Interviewer: An aspartate on a helix of the target, a bacterial DUF6429 domain-containing protein, is the meeting point of this antibody Fv's VH loops.

The target sequence is: MEEKIKELTLLLMYLTSFTERGYDVKKAWKGYDFDIMNNLDEQGFINSGRNRNKSVVITEDGEKYAEELIKKYGVEQ

The starting Fv is: VH: EVQLVQSGAEVKKPGASVKVSCKASGYTFTNYNMHWVRQAPGQGLEWIGYIILPILKPTYARKFQGRVTMTADTSTSTVYMELSSLRSEDTAVYYCARPLKPSHRALGYWGQGTLVTVSS VL: DVQVTQSPSSLSASVGDRVTITCRSSQSLDEDDLFNYVSWYLHKPGKAPQLLIYEDSNRASGVPDRFSGSGSGTDFTLTISSLQPEDFATYYCQQRYRSPITFGQGTKVEIK

Computed backbone of the complex, before any changes:
Amino acid sequence: MEEKIKELTLLLMYLTSFTERGYDVKKAWKGYDFDIMNNLDEQGFINSGRNRNKSVVITEDGEKYAEELIKKYGVEQ
Amino acid sequence: EVQLVQSGAEVKKPGASVKVSCKASGYTFTNYNMHWVRQAPGQGLEWIGYIILPILKPTYARKFQGRVTMTADTSTSTVYMELSSLRSEDTAVYYCARPLKPSHRALGYWGQGTLVTVSS
Amino acid sequence: DVQVTQSPSSLSASVGDRVTITCRSSQSLDEDDLFNYVSWYLHKPGKAPQLLIYEDSNRASGVPDRFSGSGSGTDFTLTISSLQPEDFATYYCQQRYRSPITFGQGTKVEIK
Repeated sequence: MEEKIKELTLLLMYLTSFTERGYDVKKAWKGYDFDIMNNLDEQGFINSGRNRNKSVVITEDGEKYAEELIKKYGVEQ
Repeated sequence: EVQLVQSGAEVKKPGASVKVSCKASGYTFTNYNMHWVRQAPGQGLEWIGYIILPILKPTYARKFQGRVTMTADTSTSTVYMELSSLRSEDTAVYYCARPLKPSHRALGYWGQGTLVTVSS
Repeated sequence: DVQVTQSPSSLSASVGDRVTITCRSSQSLDEDDLFNYVSWYLHKPGKAPQLLIYEDSNRASGVPDRFSGSGSGTDFTLTISSLQPEDFATYYCQQRYRSPITFGQGTKVEIK
């Protein structure tokens, strides 16, 4: 169950991700469970950056993981 | 102590395939990705690709797409790189390399290298 | 793809000299402020490459303080403040923004 919640958190971050003008890096807003966010950061799927940022970067590894999760959970695109 | 121990040198003919192994020890194998880099004689370092070990998903440099396959066996903590349709220009020393940190692509730990010689 | 170009391709120097190697990227590496940096490697024939500097200026464990890195945007440098006999090698910069990871063509530092 905990692993599914982490996977779905990353997937939701990816599906609701945004890019800033002039950049091709996907970002997601902070606000998910703190322990899950820390775990995703430690595994290299997101990068939290500065403490005062309201968003995190979804890393290339995180994007690839999310693409596999789209398949796993049958998410229509 | 982090160690990456690669399989021994190989001599191949053009058109054949080679599979190089890289056995990891001294850390939690699935916490880090594994990269492959080669150096042909008289040339610089060339990135081949990497495999994301938590999900066993590889990504390859465009030059190698279609000829390279990266896999892993988590039960033996071993990563494999297979290169097919070998040509003489594939003669090189092949390295496996692990990032310094999970979210990094600075390659802090390297295998000893595997010489692959493709002779016509 | 992000390309990096080193200069010079080679140089000759004496023990004790200050050596500077430059690396220029085809795109700015400051995107989103803080995580798209270069790394520097030392490579000697018959040995695996050795990470010297990561995130532009951080020395890897065991790397002497005569090695320093700096730069931002498209321009990055590696400096060896006082060259030692063991420093004669080929040096590579590497960008890590996204796949593919790319290395510079290398700078060979030779004894004069």

Numbering each chain sequentially, what holds them together?

Designer: That residue, target Asp61, hydrogen-bonds with VH Asn33 and Tyr50, while VH Arg105 forms salt bridges to it and neighbouring Glu60. Alongside, CDR-H2 lies against the target's Phe45, Lys64 and Tyr65. All structures here, and every verdict on whether binding rises, falls or holds, are computed rather than measured.

Interviewer: What does VL p.Ser99Lys do in CDR-L3?

Designer: It gives a predicted loss. Serine hydrogen-bonds to target Glu60 through both backbone and side chain, whereas the mutant cannot be placed reliably. Lysine offers a complementary charge, but is probably too long for this close approach.

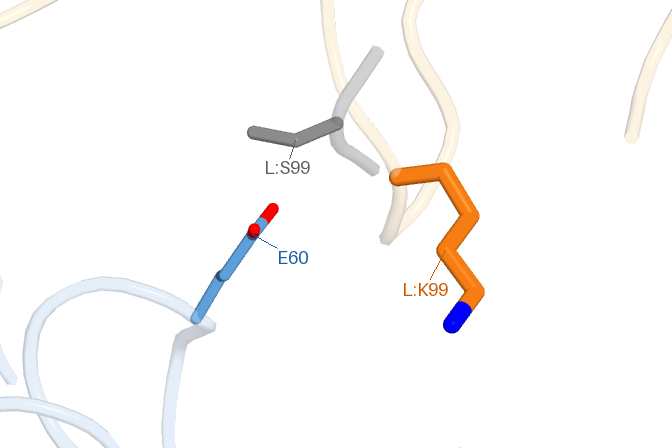
VL p.Ser99Lys beside target Glu60, with the old side chain gray, the new one orange and the target blue. Dashes in these pictures mark polar contacts in a single prediction; the text goes by what most predictions agree on, which may be fewer bonds.

Interviewer: And next door, VL p.Arg98Asn?

Designer: The modelled interaction gets weaker. Arginine rests against target Glu60 and pairs with Glu63. Short, neutral asparagine yields no dependable pose, perhaps because it lacks the reach.

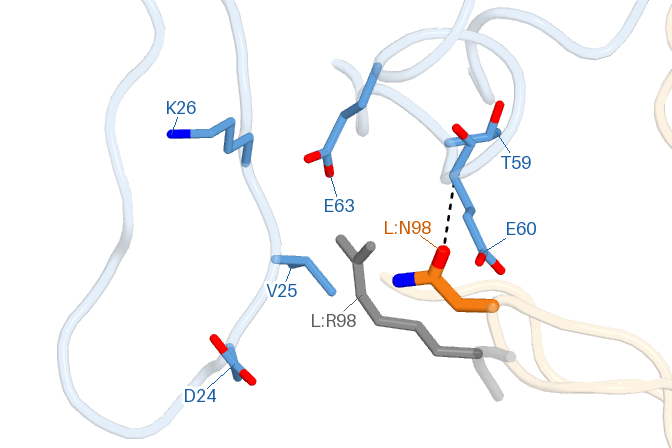
VL p.Arg98Asn near target Thr59, Glu60 and Glu63.

Interviewer: What about VH p.Pro54Ile in CDR-H2?

Designer: That mutant is a better predicted binder and becomes the parent, the design that mutations are then made on. Proline sits against target Phe45, while isoleucine only grazes Phe45 and Tyr65. An aliphatic group suits those rings, though such light contact hardly explains the gain.

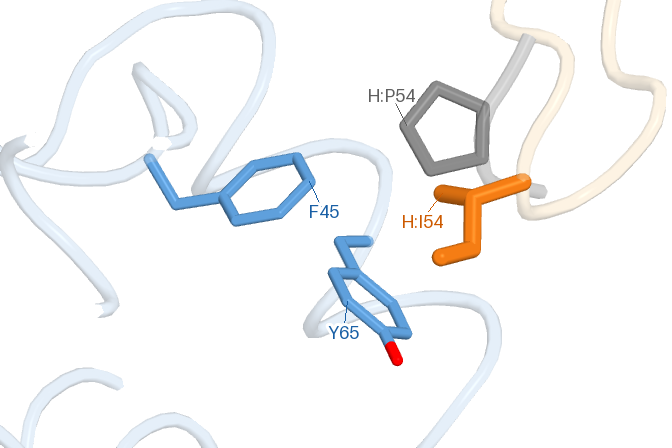
VH p.Pro54Ile with target Phe45 and Tyr65.

Interviewer: In the same loop, VH p.Ile52Met?

Designer: A predicted gain, so it is carried forward. Both side chains lie against target Asp61 and Lys64, and VH Pro102 actually loses its contact with target Glu42. I infer that flexible, unbranched methionine fits the same space more comfortably.

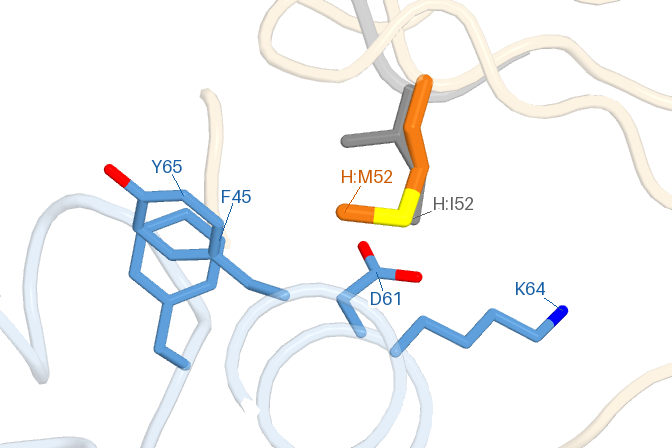
VH p.Ile52Met among target Phe45, Asp61, Lys64 and Tyr65.

Interviewer: How does VL p.Arg98Tyr fare?

Designer: Predicted binding is about level, so arginine stays. In this parent it only skims target Asp24, Val25 and Glu60. Tyrosine settles against target Val25, Thr59 and Glu60, and hydrogen-bonds to Glu63 and the Ile58 backbone. However, VH Lys57 loses its salt bridge to target Glu68, and VL Leu34 leaves target Val57, which may cancel the benefit.

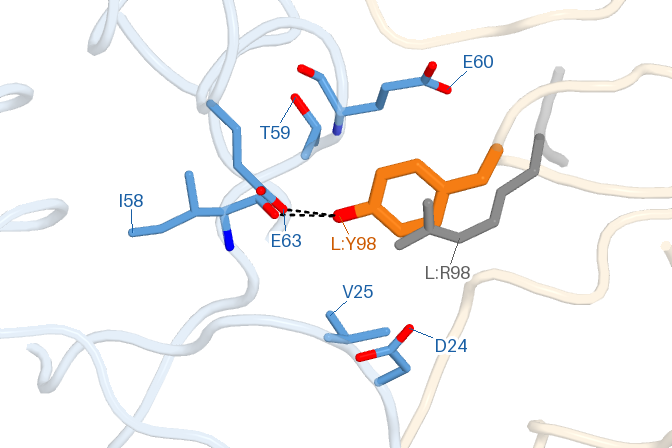
VL p.Arg98Tyr with target Val25, Ile58, Thr59, Glu60 and Glu63.

Interviewer: What happens with VH p.Met52Asn?

Designer: The modelled interaction gets far weaker. Methionine's packing against target Asp61 and Lys64 gives way to an uncertain pose. A short polar amide is presumably a poor substitute against the carbon portions of those side chains.

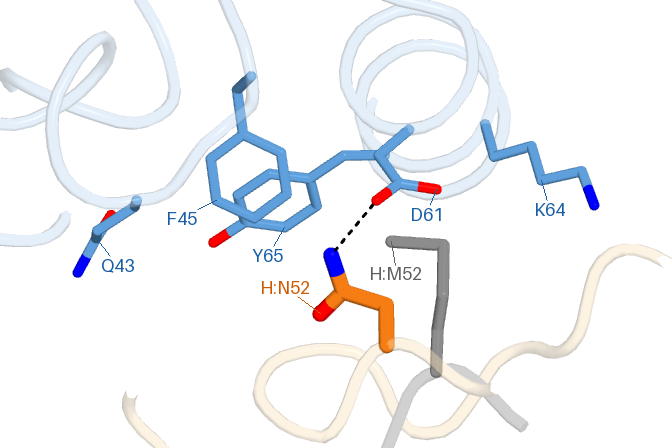
VH p.Met52Asn near target Phe45, Asp61 and Lys64.

Interviewer: Over in CDR-L1, VL p.Glu31Tyr?

Designer: The prediction is essentially unchanged, and the parent stands. Either residue leans on target Tyr23, so the ring finds no new partner.

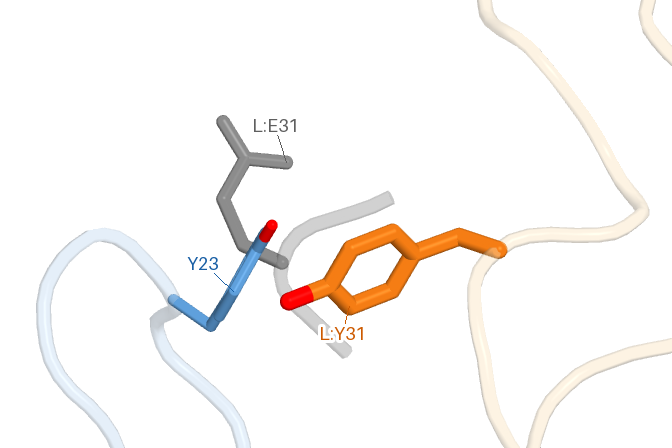
VL p.Glu31Tyr beside target Tyr23.

Interviewer: Suppose VH p.Ile54Pro comes with VL p.Leu34Gly?

Designer: Together they make a poorer predicted binder. In the parent, VH Ile54 contacts target Phe45 and Tyr65, and VL Leu34 contacts target Val57. Proline keeps no lasting contact, while glycine makes a backbone hydrogen bond to target Arg50. Hydrogen bonds also appear from VH Tyr50 to target Lys64 and from VL Asp32 to target Asn51. They apparently cannot replace the nonpolar packing, though neither mutation can be blamed alone.

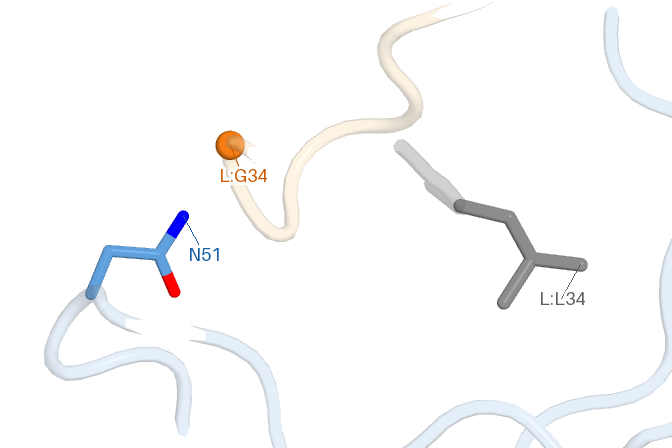
VL p.Leu34Gly with target Asn51.

Interviewer: And VH p.Met52Gln with VL p.Glu31Trp?

Designer: This pair brings a predicted loss. Glutamine stays against target Asp61 and hydrogen-bonds to its backbone, but lacks methionine's contact with Lys64. Tryptophan extends the VL contact from target Tyr23 to Val25 and Lys27. Added polarity at VH 52 may be the cost, but the effects are not separated.

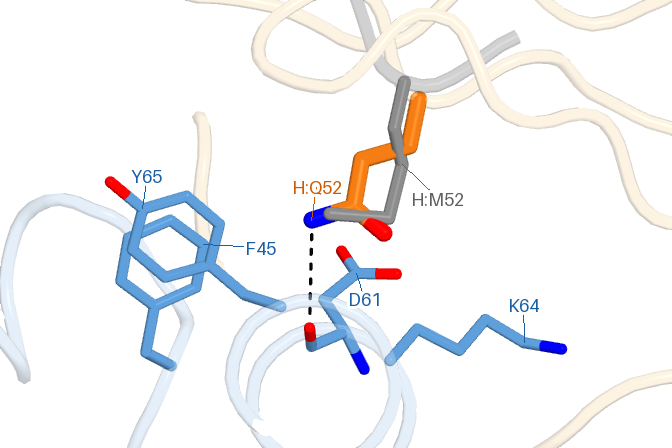
VH p.Met52Gln among target Phe45, Asp61, Lys64 and Tyr65.

Interviewer: What of VH p.Met52Trp plus VH p.Ile54Tyr?

Designer: The predicted loss is large. The parent's residues cover target Asp61, Lys64, Phe45 and Tyr65, but the mutant has no trustworthy placement. Crowding by either ring, or both, is plausible.

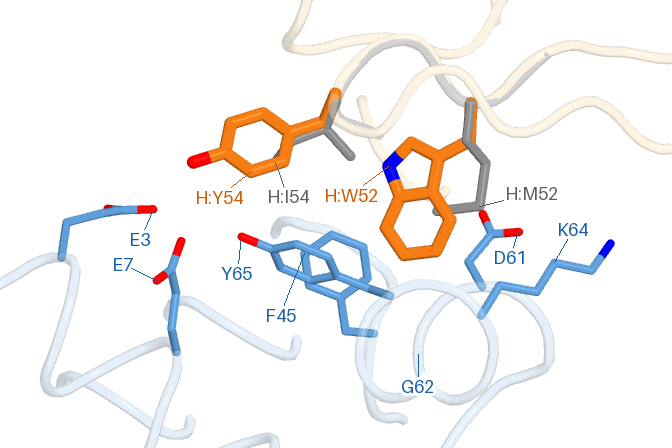
VH p.Met52Trp and p.Ile54Tyr overlaid on the parent's pose, near target Phe45, Asp61, Lys64 and Tyr65.

Interviewer: And VH p.Met52Phe alone?

Designer: It is a far poorer predicted binder. Phenylalanine keeps target Asp61 and Lys64 and adds Phe45 and Tyr65. VH Tyr50 gains a hydrogen bond to target Lys64, while VH Pro102 comes off target Gln43. The contacts do not explain so large a drop; perhaps a rigid ring strains the fit.

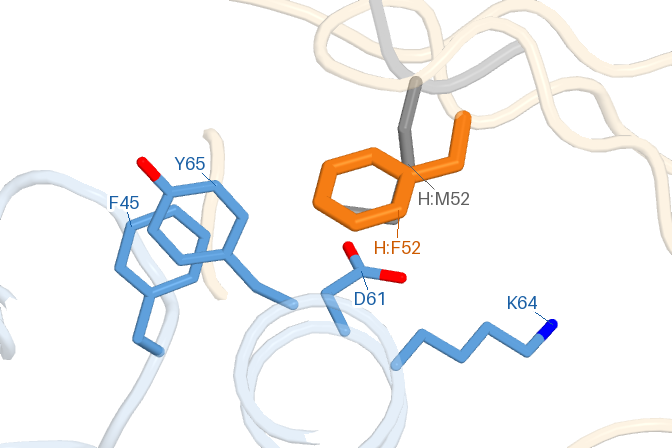
VH p.Met52Phe with target Phe45, Asp61, Lys64 and Tyr65.

Interviewer: What does VH p.Met52Arg give?

Designer: A much weaker modelled interaction, with no convincing pose. Arginine could in principle pair with target Asp61, but methionine's other partner is Lys64, so both bulk and positive charge may be unwelcome.

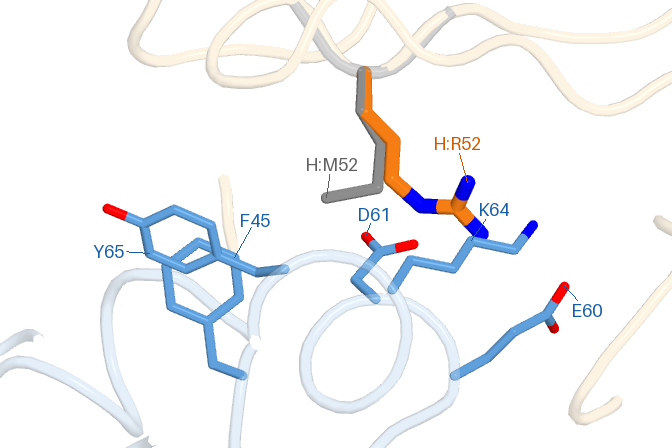
VH p.Met52Arg overlaid on the parent's pose, near target Glu60, Asp61 and Lys64.

Interviewer: How about VH p.Ile54Val?

Designer: Predicted binding holds roughly steady, and isoleucine is retained. The shorter valine merely brushes target Phe45 and Tyr65, and VL Glu31 and Leu34 lose their contacts with target Tyr23 and Val57. Close packing at these spots seems dispensable here.

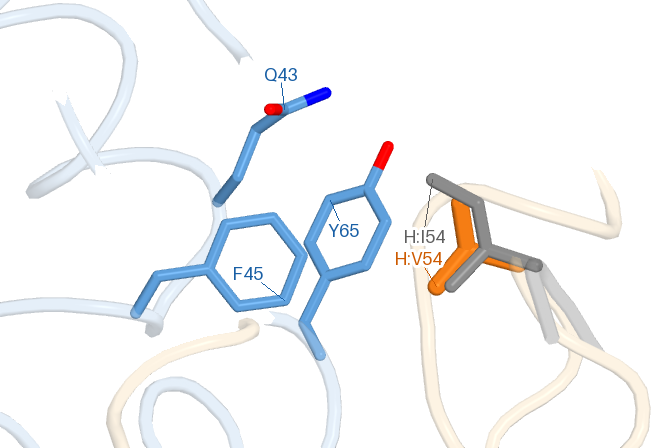
VH p.Ile54Val near target Gln43, Phe45 and Tyr65.

Interviewer: What follows from VH p.Met52His with VH p.Ser103Lys, in CDR-H3?

Designer: A large predicted loss. Histidine keeps target Asp61, trades Lys64 for Phe45, and hydrogen-bonds to the Gln43 backbone. Where serine only skirts target Asp41 through Gly44, lysine lies against Asp41, Gly44 and Asn47, forming a salt bridge with Asp41. The Fv shifts, making new contacts elsewhere but pulling VH Pro102 off target Gln43. The rearranged fit may be poorer, through either mutation.

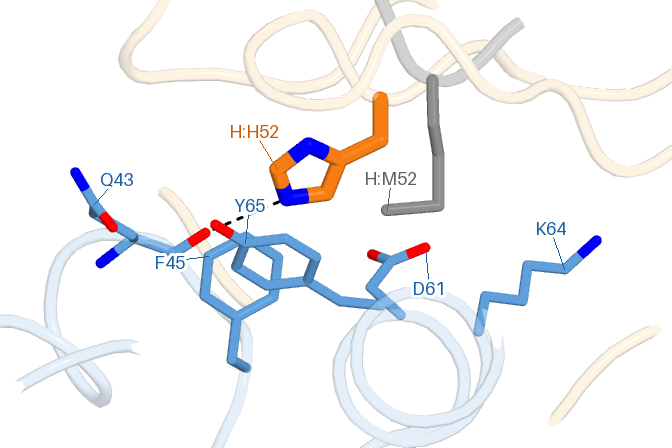
VH p.Met52His with target Gln43, Phe45, Asp61 and Lys64.

Interviewer: And VH p.Lys57Arg with VL p.Glu31Asp?

Designer: The modelled interaction gets stronger, and both join the parent. VH Lys57 pairs with target Glu68 but sits near the like charge of target Lys71. Arginine bridges to both Glu67 and Glu68 and rests on Lys64. In VL, aspartate exchanges packing on target Tyr23 for a salt bridge with Lys27. Better charge matching is the likely reason, though neither mutation can claim it alone.

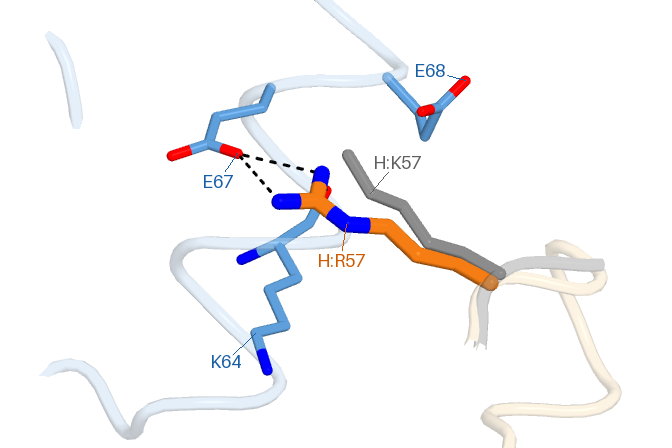
VH p.Lys57Arg with target Lys64, Glu67 and Glu68.

Interviewer: What about VH p.Gly108Ala with VL p.Ser99Asp?

Designer: That mutant is a poorer predicted binder, so the parent stays. Neither residue at VH 108, in CDR-H3, steadily touches the target. VL Asp99 keeps the backbone hydrogen bond to target Glu60, but replaces serine's side-chain bond with a nearby like charge. VH Arg105 also loses its bridge to Glu60, although VH Tyr50 and Ser103 gain contacts. Repulsion is a reasonable inference, without excluding an indirect effect of alanine.

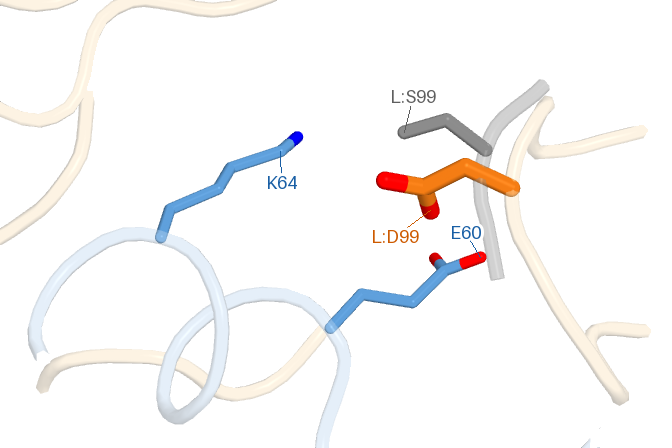
VL p.Ser99Asp near target Glu60 and Lys64.

Interviewer: Which design comes out best overall?

Designer: The one carrying VH p.Ile52Met, p.Pro54Ile and p.Lys57Arg with VL p.Glu31Asp. It is a far better predicted binder than the start, with moderate confidence in its modelled interface.

Its sequence is: VH: EVQLVQSGAEVKKPGASVKVSCKASGYTFTNYNMHWVRQAPGQGLEWIGYIMLIILRPTYARKFQGRVTMTADTSTSTVYMELSSLRSEDTAVYYCARPLKPSHRALGYWGQGTLVTVSS VL: DVQVTQSPSSLSASVGDRVTITCRSSQSLDDDDLFNYVSWYLHKPGKAPQLLIYEDSNRASGVPDRFSGSGSGTDFTLTISSLQPEDFATYYCQQRYRSPITFGQGTKVEIK

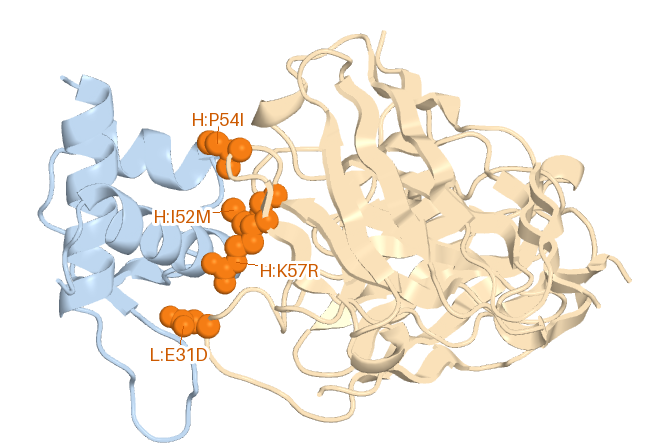
The final complex, with the target pale blue, the binder pale orange and side chains that differ from the start as orange spheres.

Interviewer: So what does this target want from a binder?

Designer: The predictions favor hydrogen-bond donors and positive charge around target Glu60 and Asp61, supplied by VH Asn33, Tyr50 and Arg105 and the small VL Ser99. They prefer flexible, nonpolar methionine at VH 52 against target Asp61 and Lys64, and isoleucine or valine at VH 54 beside target Phe45. VL 98 appears to need reach, from arginine or tyrosine. At the edges, VH Arg57 facing target Glu67 and Glu68 and VL Asp31 facing target Lys27 are favored as a pair.

They argue against aromatic, polar or positively charged residues at VH 52, asparagine at VL 98, and lysine or probably aspartate at VL 99. Extra contacts alone are a poor guide, since several mutants add them with no predicted gain.